Researcher: A leucine on a helix of our target, a YceI family protein from Streptosporangiaceae, lies where the nanobody's CDR1 and CDR3 loops meet.

The target sequence is MDDYLIDPGRSTIRFRTRALFGLLPVRGTFMIGRGTISVRDPLEDSSVVVQIPAGTFTSGLRMRDRHVRAADFLDVHSHPTMSFRGRLPEQGQAPTALHGHLTVREVGRPLSLALLSVTSTDTLLTADATATIDRYAFGLTKGRCMAARHLKIAIQIVATRNT

The starting nanobody is QVQLQESGGGLVQAGGSLRLSCAASGSVSDLYRMGWYRQAPGKEREFVATITDGGSTNYADSVKGRFTISRDNAKNTVYLQMNSLKPEDTAVYYCAVVGLRVGGRISFNLYWGQGTQVTVSS

Here is the predicted structure of the unmutated complex.
């Protein structure tokens, strides 16, 4: 039974989408505020819990960042934290998926992460994962010219073993 | 790091047999779970069979009774004996390692091989 604490300084959540109806690529990031990865025997009992401060969004354009944080989008003043909880699939399924639940504002939806790699030692766990998020499922329907409906997510995690 | 190399794929007629092998190298710990997964064109990668270092096996319903997984812990090699092959078994077969056993505990690691093509003609 091993618990790992996610290191916010070495972990990233990157998203990409396209603006102007596909003409302009857009990239941004969120930081992880806090997270725990619990590794169990059997591995199917393993889980992850992550808190993501919504105000850490940045895309390199201050006007876009302001609009994303505003009340008609993420509304970070009223909903400062997004959360994710995930578990490995039950026995007999591929270990490449981390099935979970993402909450944005007050809306929770299923979300599966595709695990590209996981490497761990006695002290360190690193992982790479991807996902596609349908922002409309969370009620984030405005700004189609600023972002496509489906967002591509790349996640890099560094976590240290909790002794 | 663990590198995985599959072999034994090829073309075979329906009803035939193939044996896949996957050798792991570079390992620093005992490999916990080794397994086989497959991906047909246009489909998601699906579970085929797994075996733990203690010999516990698990099989997808679609292959039970036809496929047998085994491993040689001394060689860090897993095998998949595929009998009574059907055209539906045509896929790229991937070897995977899930977890390493260190001092009686399991650390979560995920390693994939490059895959080997199995084609079953009717």
């Amino acid at each position: 039974m091993d618990d790992y604490l996610i290191d916010p300084g070495r972990s990233t959540i990157r998203f990409r989408t396209r603006a102007l109806f596909g003409l302009l690529p857009v990239r941004g990031t969120f930081m992880i505020g806090r997270g725990t990865i619990s590794v169990r025997d059997p591995l199917e009992d393993s889980s992850v819990v992550v808190q993501i401060p919504a105000g850490t969004f940045t895309s390199g354009l201050r006007m876009r960042d302001r609009h994303v944080r505003a009340a008609d989008f993420l509304d970070v003043h009223s909903h400062p934290t997004m959360s994710f909880r995930g578990r490995l699939p039950e026995q007999g399924q591929a270990p490449t998926a981390l099935h979970g639940h993402l909450t944005v504002r007050e809306v929770g939806r299923p979300l599966s992460l595709a695990l590209l790699s996981v490497t761990s030692t006695d002290t360190l766990l690193t992982a790479d994962a991807t996902a596609t998020i349908d922002r409309y499922a969370f009620g984030l329907t405005k700004g189609r010219c600023m972002a496509a409906r489906h967002l591509k997510i790349a996640i890099q995690i560094v976590a240290t073993r909790n002794t | 790091q663990v590198q995985l190399q599959e072999s034994g794929g090829g073309l075979v007629q329906a009803g035939g047999s193939l044996r896949l092998s996957c050798a792991a190298s570079g390992s620093v710990s005992d490999l916990y779970r080794m397994g086989w997964y497959r991906q047909a064109p246009g489909k998601e990668r699906e579970f085929v069979a797994t075996i733990t270092d203690g010999g516990s096996t698990n099989y997808a319903d679609s292959v039970k009774g036809r496929f047998t997984i085994s491993r040689d812990n001394a060689k860090n090699t897993v095998y998949l004996q595929m009998n009574s092959l059907k055209p539906e078994d045509t896929a790229v077969y991937y070897c995977a390692v899930v977890g390493l056993r260190v001092g009686g505990r399991i650390s979560f690691n995920l390693y994939w091989g490059q895959g080997t093509q199995v084609t079953v003609s009717s």

Modeller: That is target Leu43, covered by binder Tyr32, Ile106 and Phe108. CDR3 also follows the target strand from Val118 to Ser120. Numbering is sequential along each chain, not by antibody convention. All structures and changes in binding here are computed, not measured.

Researcher: What do I106L and L110A do in CDR3?

Modeller: They are expected to hurt. Binder residue 106 keeps target Leu43 but loses Asp41, while Ala110 gives up packing and a backbone hydrogen bond with target Val118, touching Pro95 instead. New contacts elsewhere apparently fail to compensate.

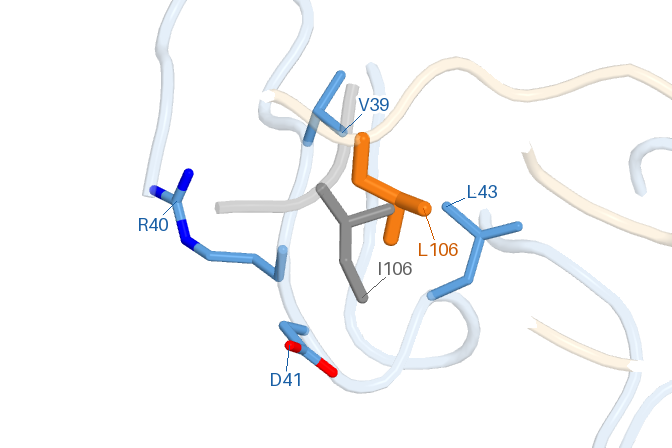
I106L beside target Val39, Arg40, Asp41 and Leu43, with the old side chain gray, the new orange and target residues blue. Throughout, dashed lines are the polar contacts of just the one model drawn; a bond that most other predictions lack is treated as absent in the text.

Researcher: And N109T, in the same loop?

Modeller: That is also expected to hurt. Asparagine rests against target Thr119 and hydrogen-bonds to Ser120's side chain and backbone. Threonine retains only the backbone bond, perhaps for lack of reach.

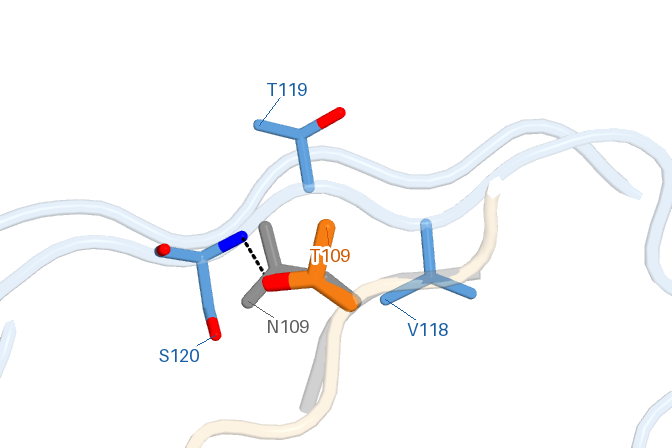
N109T beside target Val118, Thr119 and Ser120.

Researcher: How about R105N with F108L?

Modeller: Expect this variant to hurt. Binder residue 105 loses its salt bridge to target Asp2, and the smaller Leu108 no longer reaches target Leu88 or Leu115. Either loss could be responsible.

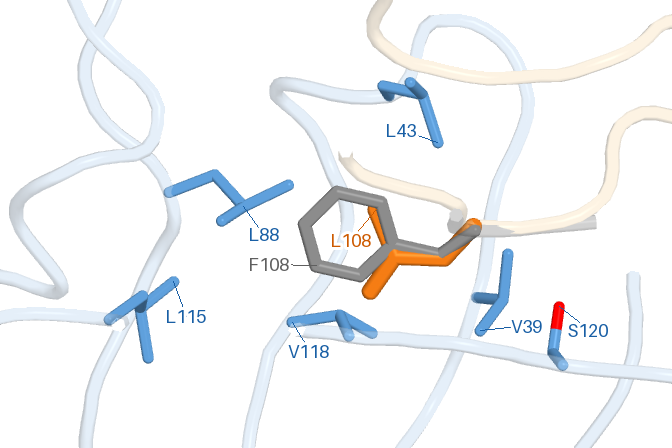
F108L among target Val39, Leu43, Leu88, Leu115 and Val118.

Researcher: What about N109D with L110P?

Modeller: They are expected to hurt badly, and no reliable bound arrangement emerges. Proline lacks a backbone NH and might disrupt pairing with target Val118, but aspartate's added charge could also contribute.

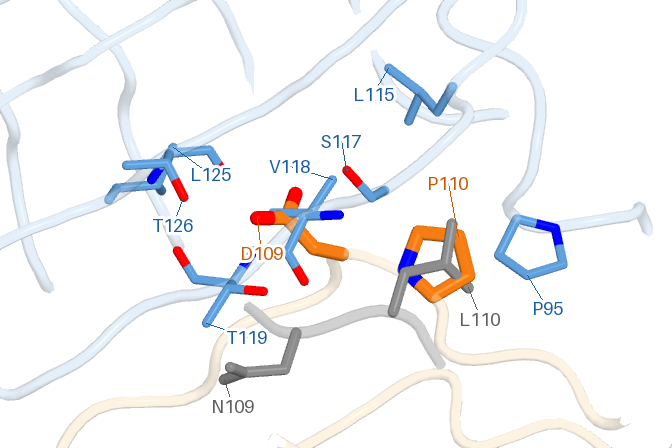
N109D and L110P laid onto the earlier pose, near target Pro95, Leu115, Val118 and Thr119.

Researcher: Suppose the mutation is N109I.

Modeller: No real change is expected, so the start remains the running best. Isoleucine keeps target Thr119 but loses the Ser120 hydrogen bonds. New contacts from binder Asn58 to target Gly92, and binder Arg101 to target Asp41, may offset that.

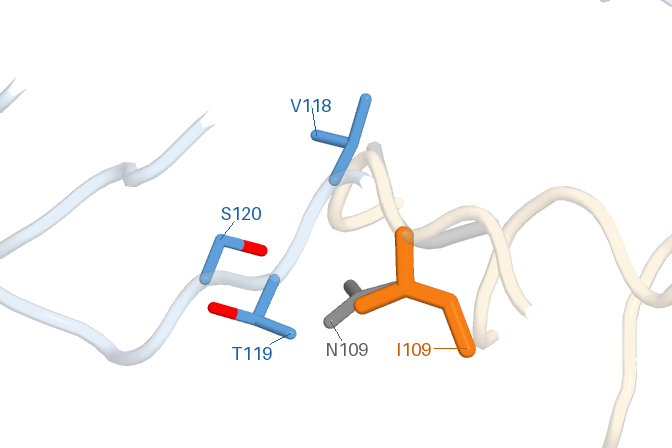
N109I beside target Val118, Thr119 and Ser120.

Researcher: And Y32W in CDR1, with L110I?

Modeller: The pair is expected to hurt. Tryptophan contacts target Leu43 as tyrosine does, gaining no partner. Ile110 holds the backbone bond to target Val118 but stops packing against it. Neither mutation can be singled out.

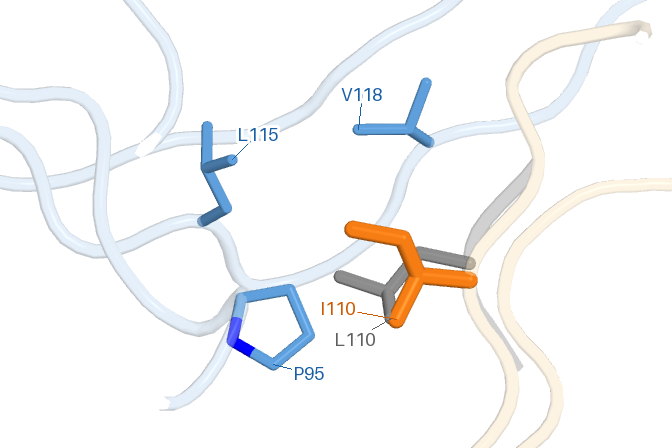
L110I near target Pro95, Leu115 and Val118.

Researcher: What happens with V98Y and G99N, early in CDR3?

Modeller: They are expected to hurt. Binder Val98 lies against target Pro95, and Gly99 grazes target Leu43. Larger residues might crowd this space, though the variant's placement is too uncertain to tell.

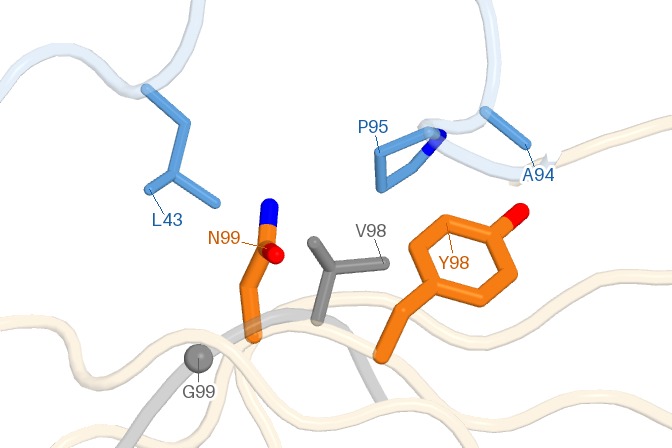
V98Y and G99N near target Leu43, Ala94 and Pro95.

Researcher: How does N109K fare?

Modeller: Even alone, it is expected to hurt greatly. No dependable pose replaces asparagine's contacts with target Thr119 and Ser120. Since the aspartate variant also fares badly, charge may be unwelcome here.

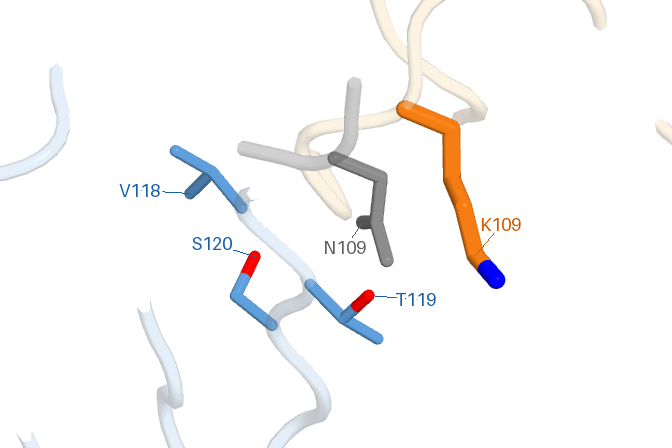
N109K beside target Val118, Thr119 and Ser120.

Researcher: And R33G in CDR1, with V102P in CDR3?

Modeller: Expect them to hurt severely. Glycine cannot make arginine's salt bridge to target Glu44, while the original Val102 only brushes target Asp122. Both mutations could reshape their loops, but there is no trustworthy pose to confirm it.

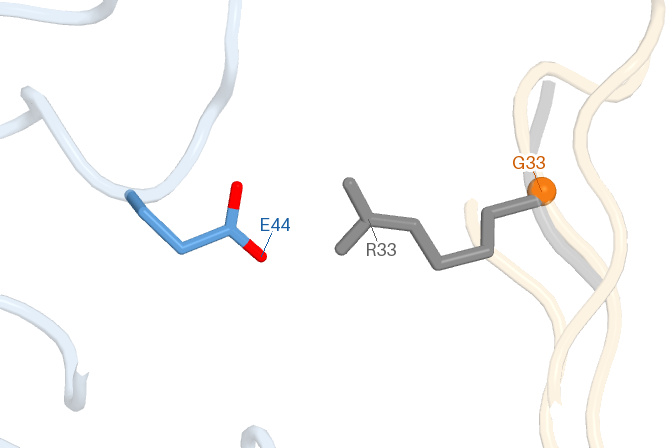
R33G laid onto the earlier pose, beside target Glu44.

Researcher: What of R33L with N109F?

Modeller: This combination is expected to hurt. Leu33 trades the bridge to target Glu44 for contact with Ala94. Phe109 keeps target Thr119 but loses the Ser120 hydrogen bonds. Isoleucine loses those harmlessly, so that loss alone seems an insufficient explanation.

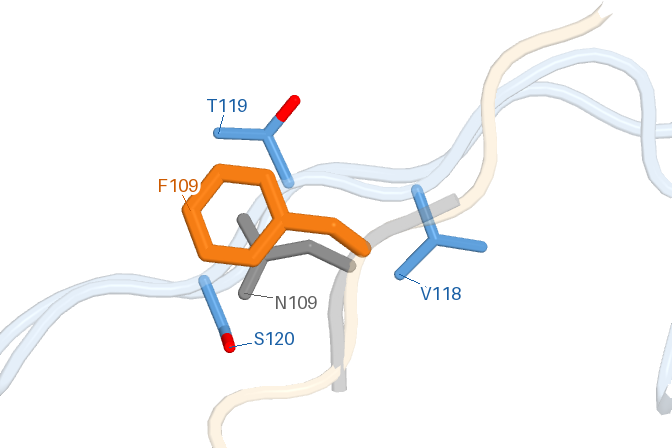
N109F beside target Val118, Thr119 and Ser120.

Researcher: And I106N with F108L?

Modeller: These are expected to hurt, and they leave the docking uncertain. Both original residues cover target Leu43, so making one polar and shrinking the other plausibly weakens a hydrophobic cluster.

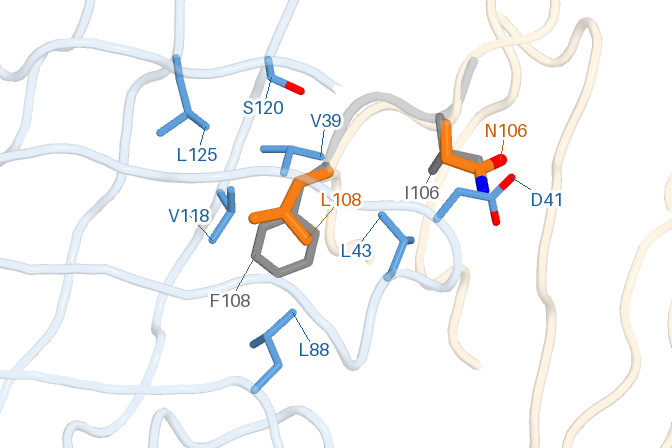
I106N and F108L near target Val39, Asp41, Leu43, Leu88 and Val118.

Researcher: What does S107R do, between those positions?

Modeller: It is expected to help, and becomes the running best. Serine only skims target Ser120, whereas arginine lies along Thr121 and forms a salt bridge with Asp122. Binder Arg105 also bridges to that aspartate. A long, positive side chain appears to suit this acidic loop.

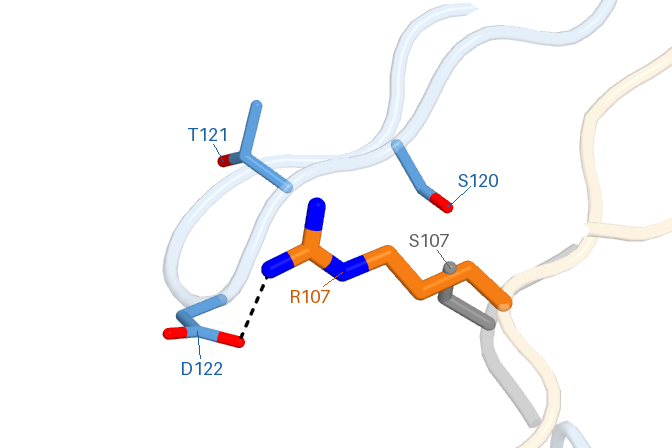
S107R beside target Ser120, Thr121 and Asp122.

Researcher: On that background, what about S56I in CDR2, with L110I?

Modeller: Together they are expected to help, and both carry forward. Ile56 lightly touches target Gln91, where serine has no lasting contact. Ile110 keeps leucine's current target partners, Thr96, Leu115 and Val118. Elsewhere, binder Tyr32 gains a hydrogen bond to target Glu44, and Arg107 settles against target Asp122. Those indirect gains may matter, since the local contacts explain little.

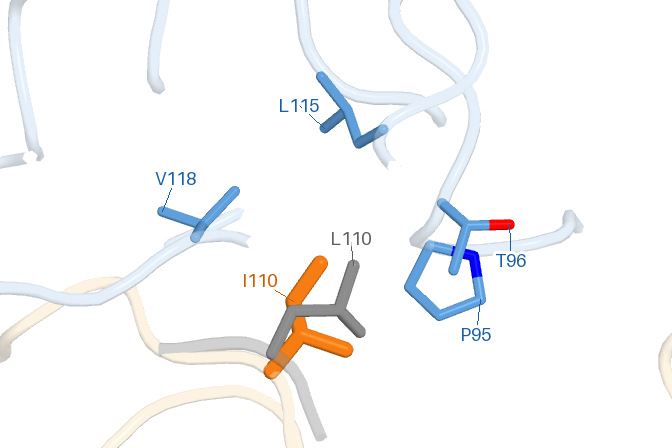
L110I near target Pro95, Thr96, Leu115 and Val118.

Researcher: And N58M in CDR2, with N109H?

Modeller: Against the new running best, they are expected to hurt. Met58 keeps target Gly92 but loses Gln91. His109 stays on target Thr119, but its hydrogen bond goes to Ser120's backbone instead of the side chain. Binder Arg107 also loses its packing against target Asp122.

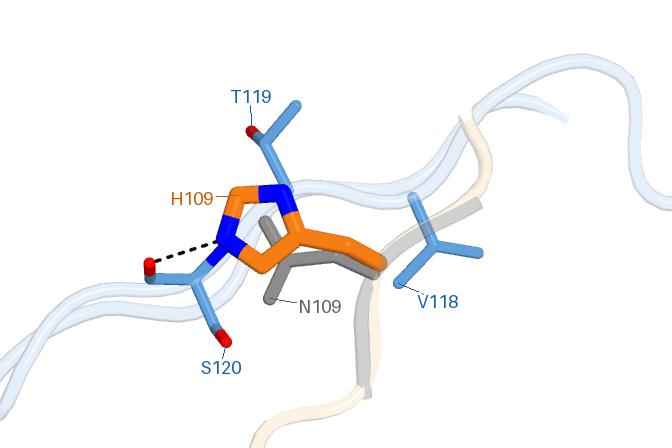
N109H beside target Val118, Thr119 and Ser120.

Researcher: How about T50N, also in CDR2?

Modeller: Expect it to hurt. Threonine has no stable target contact here, and asparagine merely grazes target Gly92. The bond from binder Tyr32 to target Glu44 disappears, suggesting an indirect cost.

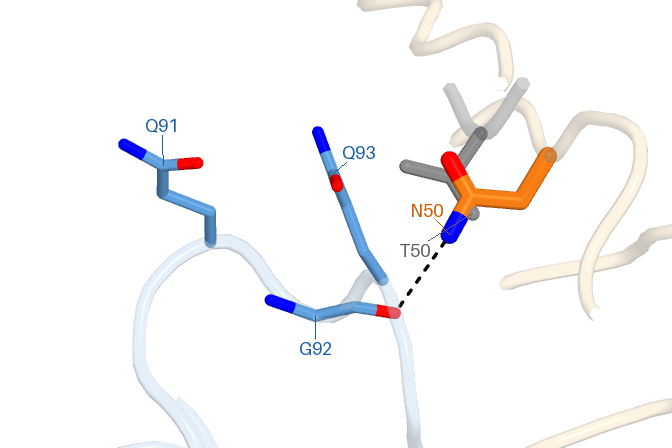
T50N near target Gln91, Gly92 and Gln93.

Researcher: What does R33L do alone?

Modeller: It is expected to make little difference, and is not kept. Leucine retains target Pro95 but loses Gln91 and the Glu44 salt bridge. Binder Tyr32 and Ile56 pick up contacts with Gln91, perhaps compensating, so the bridge looks dispensable here.

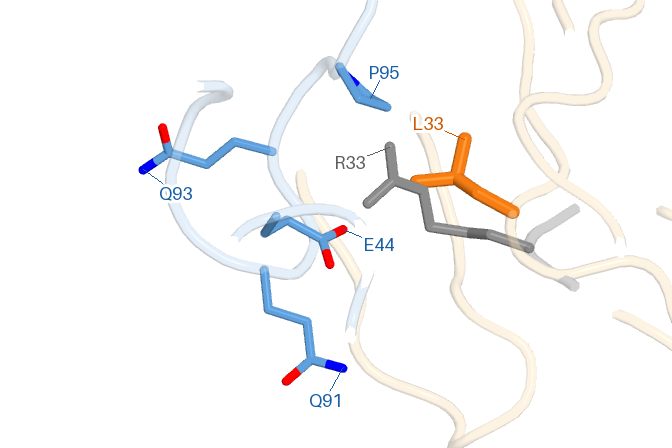
R33L near target Glu44, Gln91, Gln93 and Pro95.

Researcher: And R33T with F108W?

Modeller: This variant is expected to help, and takes over as the running best. Trp108 keeps phenylalanine's contacts and adds target Ile37, Ser46, Val48 and Leu98, probably filling a largely hydrophobic pocket more completely. Thr33 gives up the salt bridge and only brushes target Glu44 and Pro95. Binder Tyr32 and Ile56 engage target Gln91, and Asn58 reaches target Gln93. The two mutations' contributions cannot be separated.

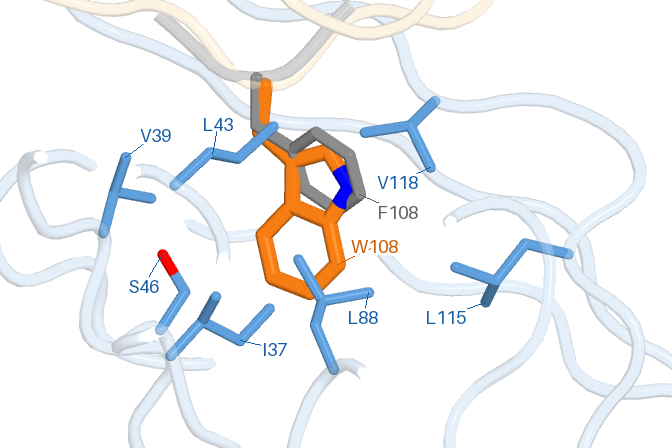
F108W among target Ile37, Val39, Leu43, Ser46, Leu88, Leu115 and Val118.

Researcher: What about I56D with R105A?

Modeller: They are expected to hurt considerably, and the nanobody docks differently. Asp56 loses target Gln91. Ala105 loses the salt bridge to target Asp2 and only skims Thr119 through Thr121. Any relief from moving positive charge away from target Arg161 seems outweighed.

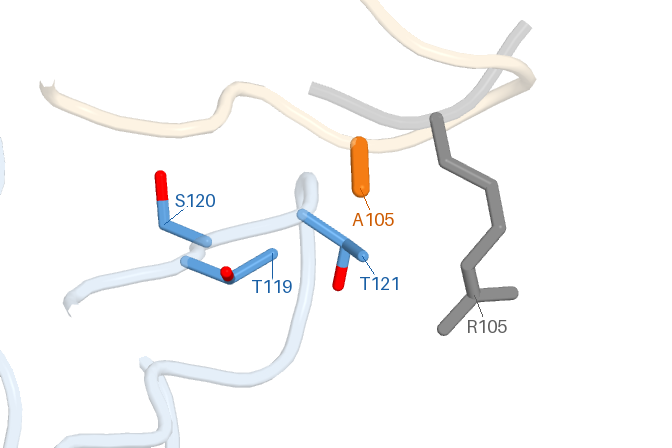
R105A near target Thr119, Ser120 and Thr121, with the old binder laid onto the new pose.

Researcher: Which design is best overall?

Modeller: The one carrying R33T, S56I, S107R, F108W and L110I. It is predicted to bind far better than the start, with a confidently modelled interface.

Its sequence is QVQLQESGGGLVQAGGSLRLSCAASGSVSDLYTMGWYRQAPGKEREFVATITDGGITNYADSVKGRFTISRDNAKNTVYLQMNSLKPEDTAVYYCAVVGLRVGGRIRWNIYWGQGTQVTVSS

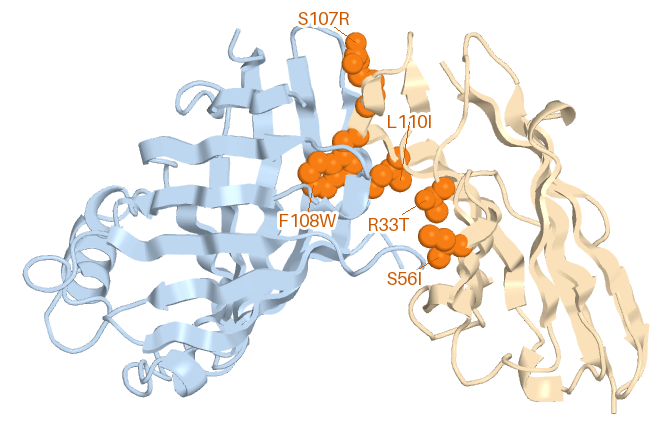
The final complex, with the target pale blue, the binder pale orange and side chains that differ from the start as orange spheres.

Researcher: So what does this target want from a binder?

Modeller: The predictions favor a CDR3 that hydrogen-bonds along target Val118 to Ser120 and places a large aromatic residue at binder position 108, in the pocket beside target Leu43. Around it they favor aliphatic side chains at 106 and 110, and arginines at 105 and 107 facing target Asp2 and Asp122. Binder position 109 suits asparagine and tolerates isoleucine. Binder Tyr32 covers the target helix, while Ile56 and Asn58 meet the loop around target Gln91; binder position 33 need not be charged.

They argue against charge or threonine at binder position 109, and asparagine at 50. Less certainly, because these mutations come in pairs, they disfavor shrinking 108, removing Arg105, enlarging 98 and 99, and putting glycine at 33 or proline at 102 or 110.